Substitutions in a minibinder against a VOC domain-containing protein

The binder covered a largely hydrophobic stretch of β-sheet, and the loops bordering it, on a VOC domain-containing protein from Intestinibaculum porci. The target sequence, which may be one domain of that protein, was: MTEHIVYVHDPKAMKAYYTDKLGFTLLAEREGPRYVLGFENTPIRIVLASRHLATDPKQANEMPSLLLKVKDIHKVYNTMRDRGVVVSDLFELGDMKTFNFADGENHYMACWQR

The starting binder, 65 residues long, was: MFIVFLELDDGELLPFPGPPPKDGEKVTVNFIVVDDDEVKRIRITVEAKKDGKKIIFKLISIIEE

Predicted complex (target, then binder):
């Protein structure tokens, strides 16, 4: 399992955004608080943490650059859009489909399917 | 919202999450690619070029960690 920390201003609100809007699953709550989130059967773990917990201010300001392969990109896309998530158009390039989306604090991510 | 791609040295395009950057802007990011049973974390420096309604980041360098 690989953990990726996303530093946020409001960890509790963002945990709810990820579970209710983005389709993540809350797996654990750690001290801080830190919320550990999973996505489908992937080995990625998103750890939402308050910005003041970052040991390096540059880490707290870095844009997360997460690209998630999904099983059914049309389902994920339509669900996020219907829930009011800021999404790009769904784009096809050869045998690949992809879209970009933003989380509740404007961290940009992408889904893809090939 | 813009659709964004990363252009590799061979001209292949990959999806790339990012805001619309200023044309010519260079940024260094941790790029996390989740693919089936694998997660790759690479640190890359890219340069943004706007191409109509899509943005292409050109790969400048890779720092593997």

All structures and changes in binding described here were computed, and none was checked by experiment. The binder's third strand paired with the target strand running from S65 to K69, while its N-terminus and first two strands lay across the neighboring sheet. Each design was made from the best design so far and compared with it.

The first design carried P15A, in the binder's second strand, where proline had packed against target L67, M96, T98 and W112. The result was a predicted gain, and P15A was kept. Alanine only grazed target N100 and A110, so added contact at this position did not explain the gain. Proline lacks a backbone NH and fits strands poorly, and removing it may have let this strand settle.

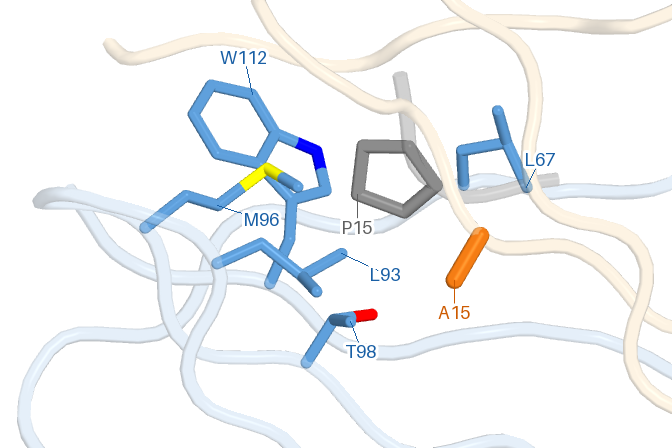
P15A with target L67, M96, T98 and W112, showing the old side chain in gray, the new one in orange and target residues in blue. Here and below, any dashes link polar atoms that lie close in one sampled model; only those that persist from model to model count as bonds in the text.

Next came I3N/L13T. Binder I3, in the N-terminal loop, had rested on target S88, F91 and N100, and L13, in the second strand, on target L93. Predicted binding was about the same, and neither substitution was retained. Asparagine hydrogen-bonded to target S88, N100 and the D89 backbone, while threonine barely reached the target. New polar contacts may have offset lost hydrophobic packing.

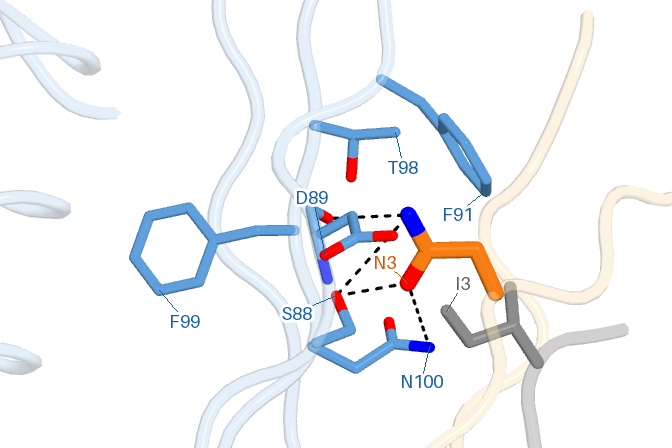
I3N beside target S88, D89, F91 and N100.

I3N/F31Y again replaced that isoleucine, along with a third-strand phenylalanine lying on target S65 and L67. This brought a predicted gain and became the best design so far. N3 hydrogen-bonded to the side chain and backbone of target D89, Y31 kept the phenylalanine's partners, and binder L13 now also reached target F91 and T98. An amide plausibly suited this polar loop, although neither substitution was tried alone.

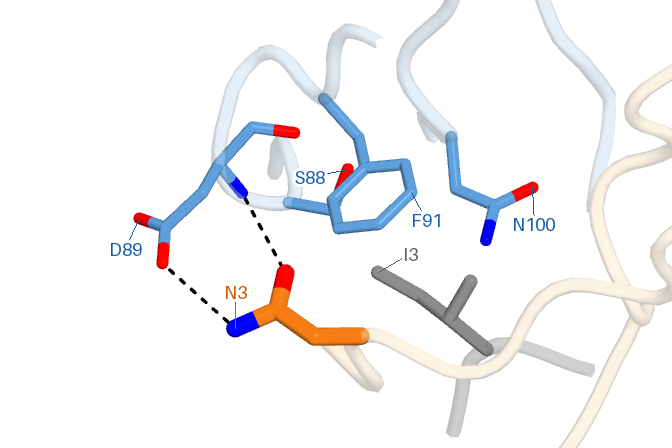
I3N with target S88, D89, F91 and N100.

D51E lengthened an acidic side chain in the binder's fourth strand that had no stable contact with the target. Predicted binding was essentially unchanged, and D51 stayed. Glutamate also made no lasting contact, as expected for a conservative substitution away from the interface.

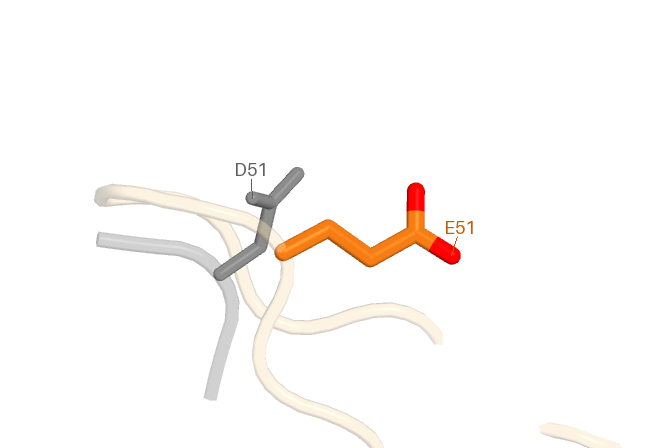
D51E, with no target residue near enough to draw.

In L14Y/E65Q, the second-strand leucine had touched target L67, and the binder's C-terminal glutamate had made no persistent contact. A gain was predicted, and both substitutions were carried forward. Y14 still packed on target L67, and Q65 remained off the interface. The aromatic ring may have covered the leucine better, or removing a charge may have helped, but the contacts did not distinguish these possibilities.

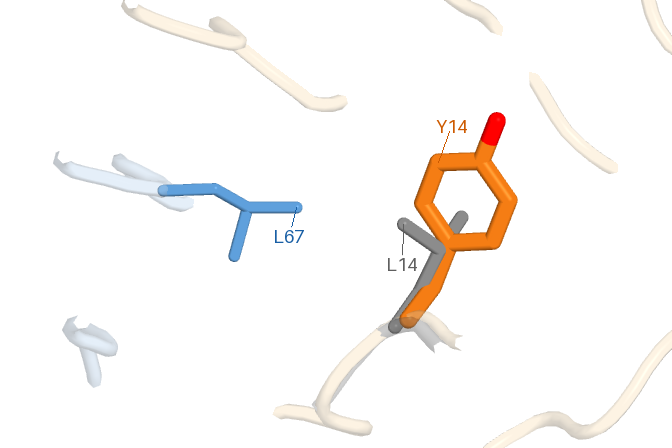
L14Y next to target L67.

L13T/F16V altered binder L13, by now nestled among target F91, L93, M96 and T98, and the loop residue F16, whose backbone hydrogen-bonded to target N100. The predicted loss was large, and the pair was dropped. Neither new residue held a steady contact. Threonine was probably too short and polar for the hydrophobic patch, yet L13T had been tolerated alongside I3N on an earlier background, so F16V may have mattered as much or more.

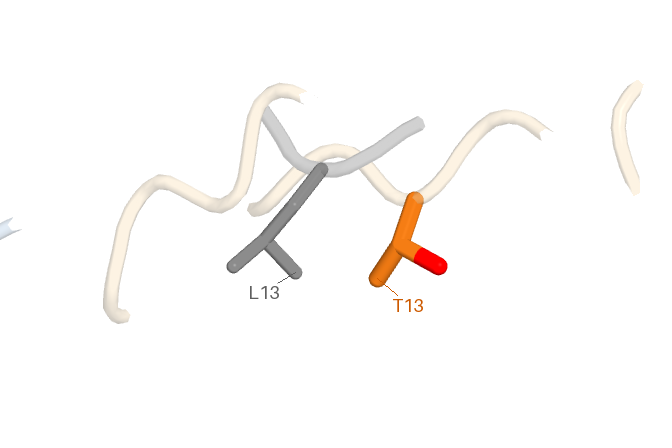
L13T, with the old binder laid onto the new pose and no target residue close enough to draw.

P17L/V33I changed a binder loop proline that sat against target S65 and Y108, and a third-strand valine that touched target W112. It was rejected with a large predicted loss. L17 lay against target N100 and Y108, I33 against target L67, and the binder's first two residues lost some packing. Proline's rigidity may have held the loop in shape, though V33I could also have contributed.

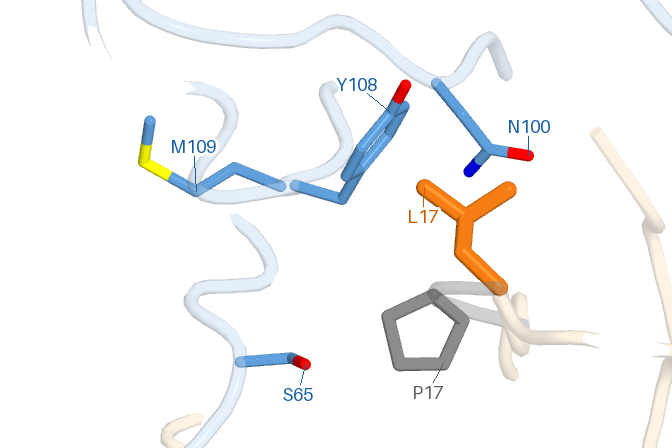
P17L among target S65, N100, Y108 and M109.

E12K/P17L combined the same proline substitution with a charge reversal at binder E12, a second-strand residue salt-bridged to target R114. Again the predicted loss was large, and nothing was kept. Lysine scarcely touched the arginine, as like charges would suggest. L17 contacted target N100, Y108 and M109 but not S65, and binder M1 lost part of its packing. Both substitutions were plausible causes.

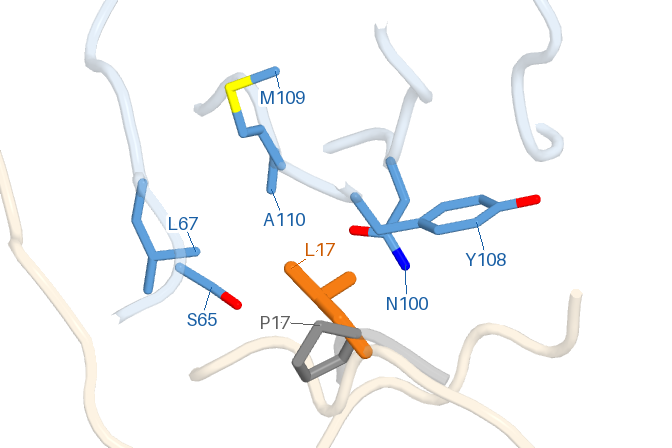
P17L with target S65, N100, Y108 and M109.

L13F/P17A put an aromatic ring in place of the binder leucine on the target's F91 patch, and alanine in place of the proline beside target S65 and Y108. A large predicted loss ruled it out. F13 retained only target L93 and M96, and A17 only Y108. With both small and large replacements of P17 now accompanying losses, the proline ring itself seemed important, although it was never replaced alone.

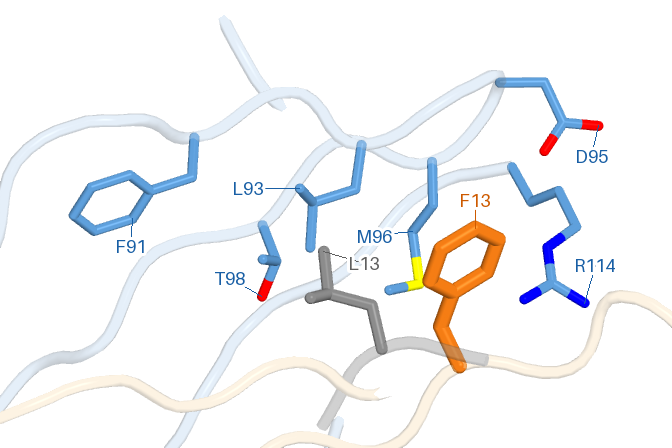
L13F near target F91, L93, M96 and T98.

L13M/A15V varied that leucine again, together with binder A15, which lightly brushed target L67, T98, N100 and A110. This gave a predicted loss and was set aside. Valine packed on target L67, N100 and A110, but methionine kept only L93, and binder N3 lost its bond to the target D89 side chain. Extra bulk at position 15 may have displaced the strand, or methionine may have filled the patch less well.

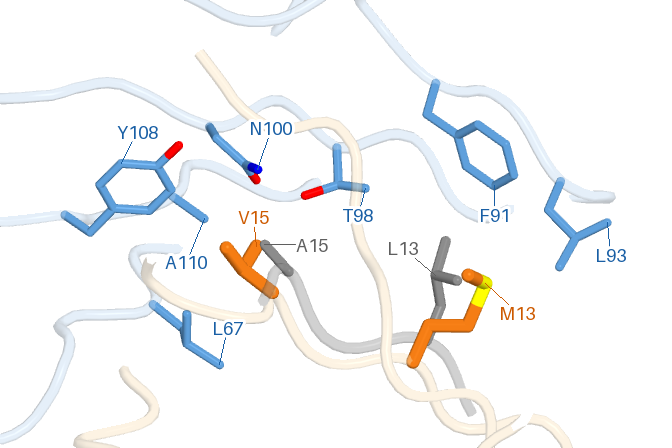
L13M/A15V with target L67, F91, L93, T98, N100 and A110.

In F2I/N30I, binder F2 had packed on target Y108 and made a backbone hydrogen bond to N100. Binder N30, in the third strand, had touched target P64 and paired with the S65 backbone. The outcome was a predicted loss, so both original residues stayed. I30 preserved those contacts and added target E62, whereas I2 lost both of the phenylalanine's interactions. That pointed to F2I as the likelier cause, without isolating it.

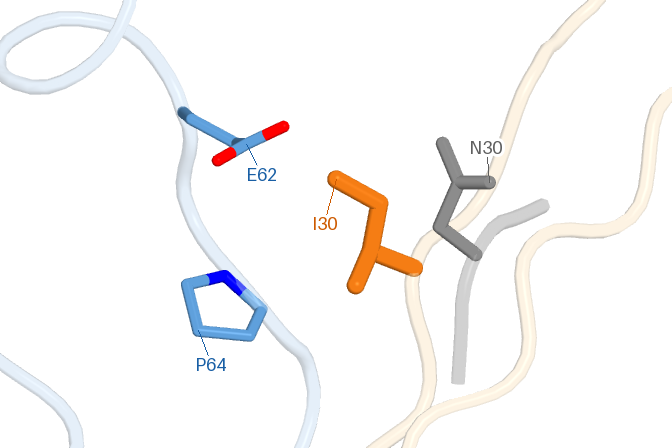
N30I beside target E62 and P64.

D36Q/V39D removed a binder loop aspartate salt-bridged to target K69 and placed a charge at fourth-strand V39, which had packed on target T2, P43 and I44. The design was discarded after a large predicted loss. No reliable pose emerged, so its contacts could not be read. Losing an ion pair and pressing a carboxylate onto a mostly nonpolar surface could each have been costly.

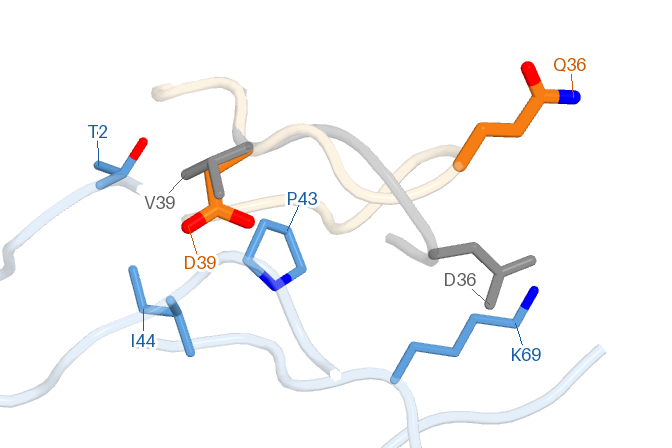
D36Q/V39D laid onto the earlier design's pose, with target T2, P43, I44 and K69.

M1N/V34Y replaced two well-surrounded binder residues. M1 had lain among target V86, V87, S88, N100, F101, A102 and Y108. V34 had packed on target T42, P43, I44 and L68, with backbone hydrogen bonds to L67, K69 and W112. Here too a large loss was predicted, and neither was adopted. The binder's placement was uncertain. Asparagine was probably too short and polar to stand in for methionine, and tyrosine may have been too large for the valine's niche.

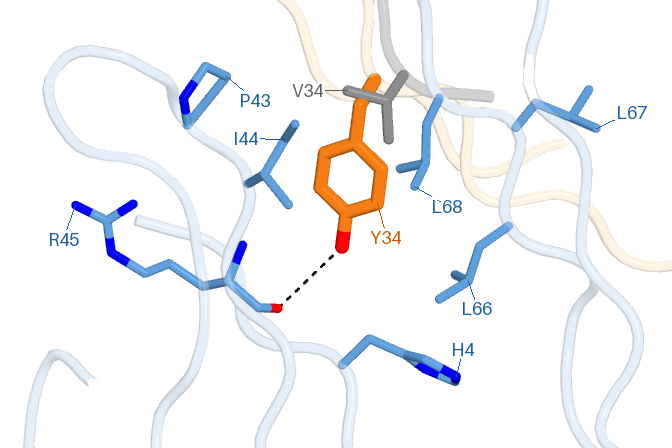
V34Y with target P43, I44, L66, L67 and L68.

F5L substituted a first-strand binder phenylalanine that rested on target F91 and T98. On its own it produced a predicted loss, and F5 was retained. Leucine touched the same residues, but binder L13 lost target F91 and T98, and binder E7 lost target L93. The aromatic ring therefore seemed to support the packing of its neighbors as well as its own.

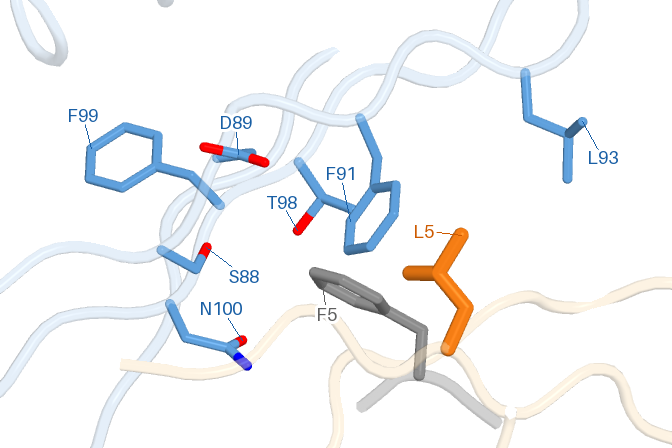
F5L near target F91, L93 and T98.

V4P/I32L changed binder V4, a loop residue barely in reach of target N100, and I32, which packed on target H4, P64 and L66 within the paired strand. The predicted loss was large, and the design went no further. L32 kept the backbone pairing but lost target L66. P4 remained marginal, while binder M1 and N3 lost contacts. Proline may have distorted the N-terminal segment, and leucine may have suited the strand less than β-branched isoleucine.

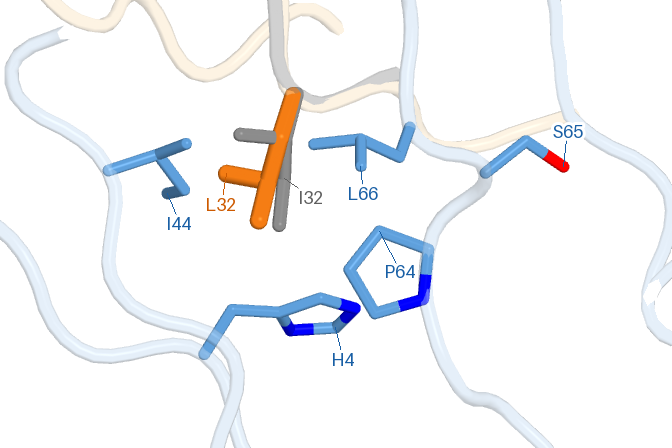
I32L with target H4, P64, S65 and L66.

F16V/D36T revisited the binder phenylalanine whose backbone bonded to target N100 and the aspartate paired with target K69. It showed a large predicted loss and was not kept. Threonine offered K69 a hydrogen bond in place of the salt bridge, and V16 again lost steady contact. Since valine has the same backbone groups as phenylalanine, the missing bond suggested that the loop had shifted.

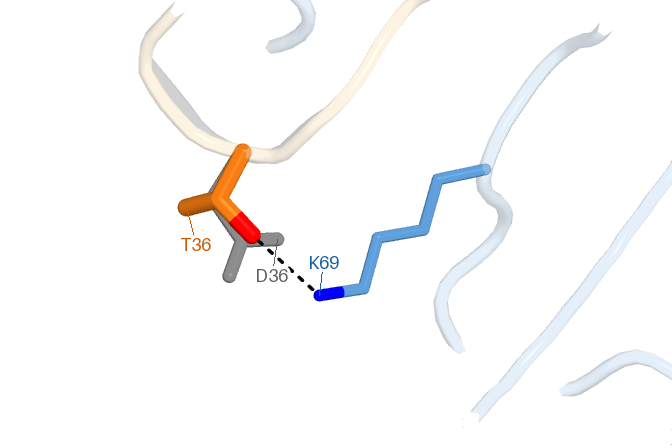
D36T beside target K69.

N3P/G18V replaced the binder asparagine hydrogen-bonded to target D89 and a loop glycine that skimmed target Y108. This was also rejected, with a large predicted loss. P3 barely met target N100, V18 made no stable contact, and binder M1 and F2 lost packing. Proline could not donate the asparagine's hydrogen bonds, and valine may have resisted a backbone shape open to glycine.

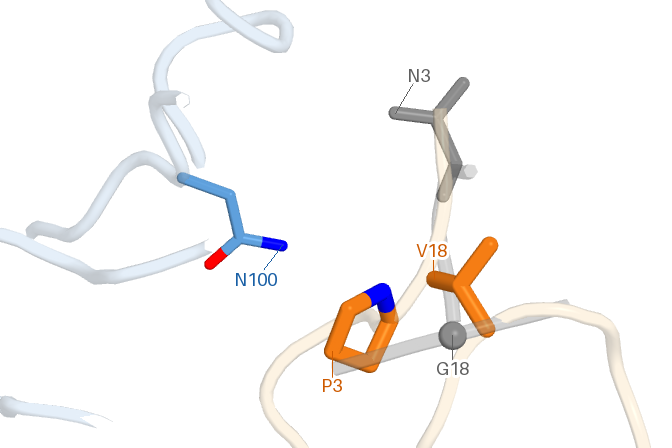
N3P/G18V near target N100, with the old binder laid onto the new pose.

The best design overall was I3N/L14Y/P15A/F31Y/E65Q, with a large predicted gain over the start and a confidently modelled interface. Its sequence was: MFNVFLELDDGELYAFPGPPPKDGEKVTVNYIVVDDDEVKRIRITVEAKKDGKKIIFKLISIIEQ

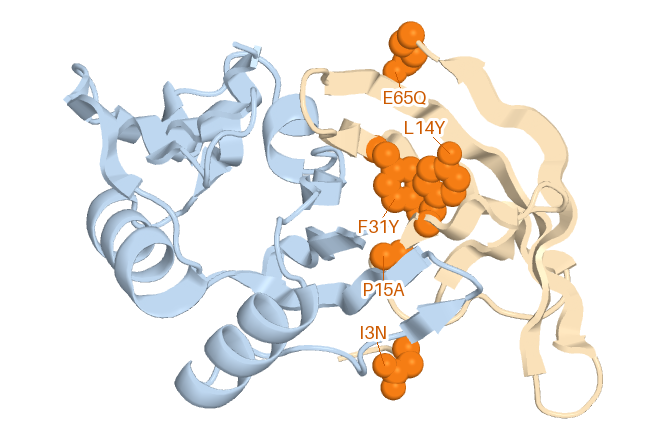
The final complex, with the target in pale blue, the binder in pale orange and side chains differing from the start as orange spheres.

The predictions favored a binder that paired its third strand with target S65 to K69 and placed compact, branched hydrophobic residues, I32, V34 and V39, against target L66, L68 and I44. On the adjoining sheet they favored an aromatic F5 and a leucine at position 13 over target F91 and T98, a small alanine at position 15, and tyrosines at positions 14 and 31 beside target L67. Binder M1 and F2 covered the area around target Y108, with F16 and P17 apparently shaping the nearby loop. Polar edges were matched by binder N3 at target D89, D35 and D36 at target K69, and E12 at target R114.

The predictions argued against proline at binder positions 3, 4 and 15, replacing F16 or P17, crowding position 34, putting polar groups at positions 1 or 39, and removing acids that faced the target's basic residues. Only the preferences for F5 and A15 rested on single substitutions at the interface. Most of the others came from pairs and were less certain.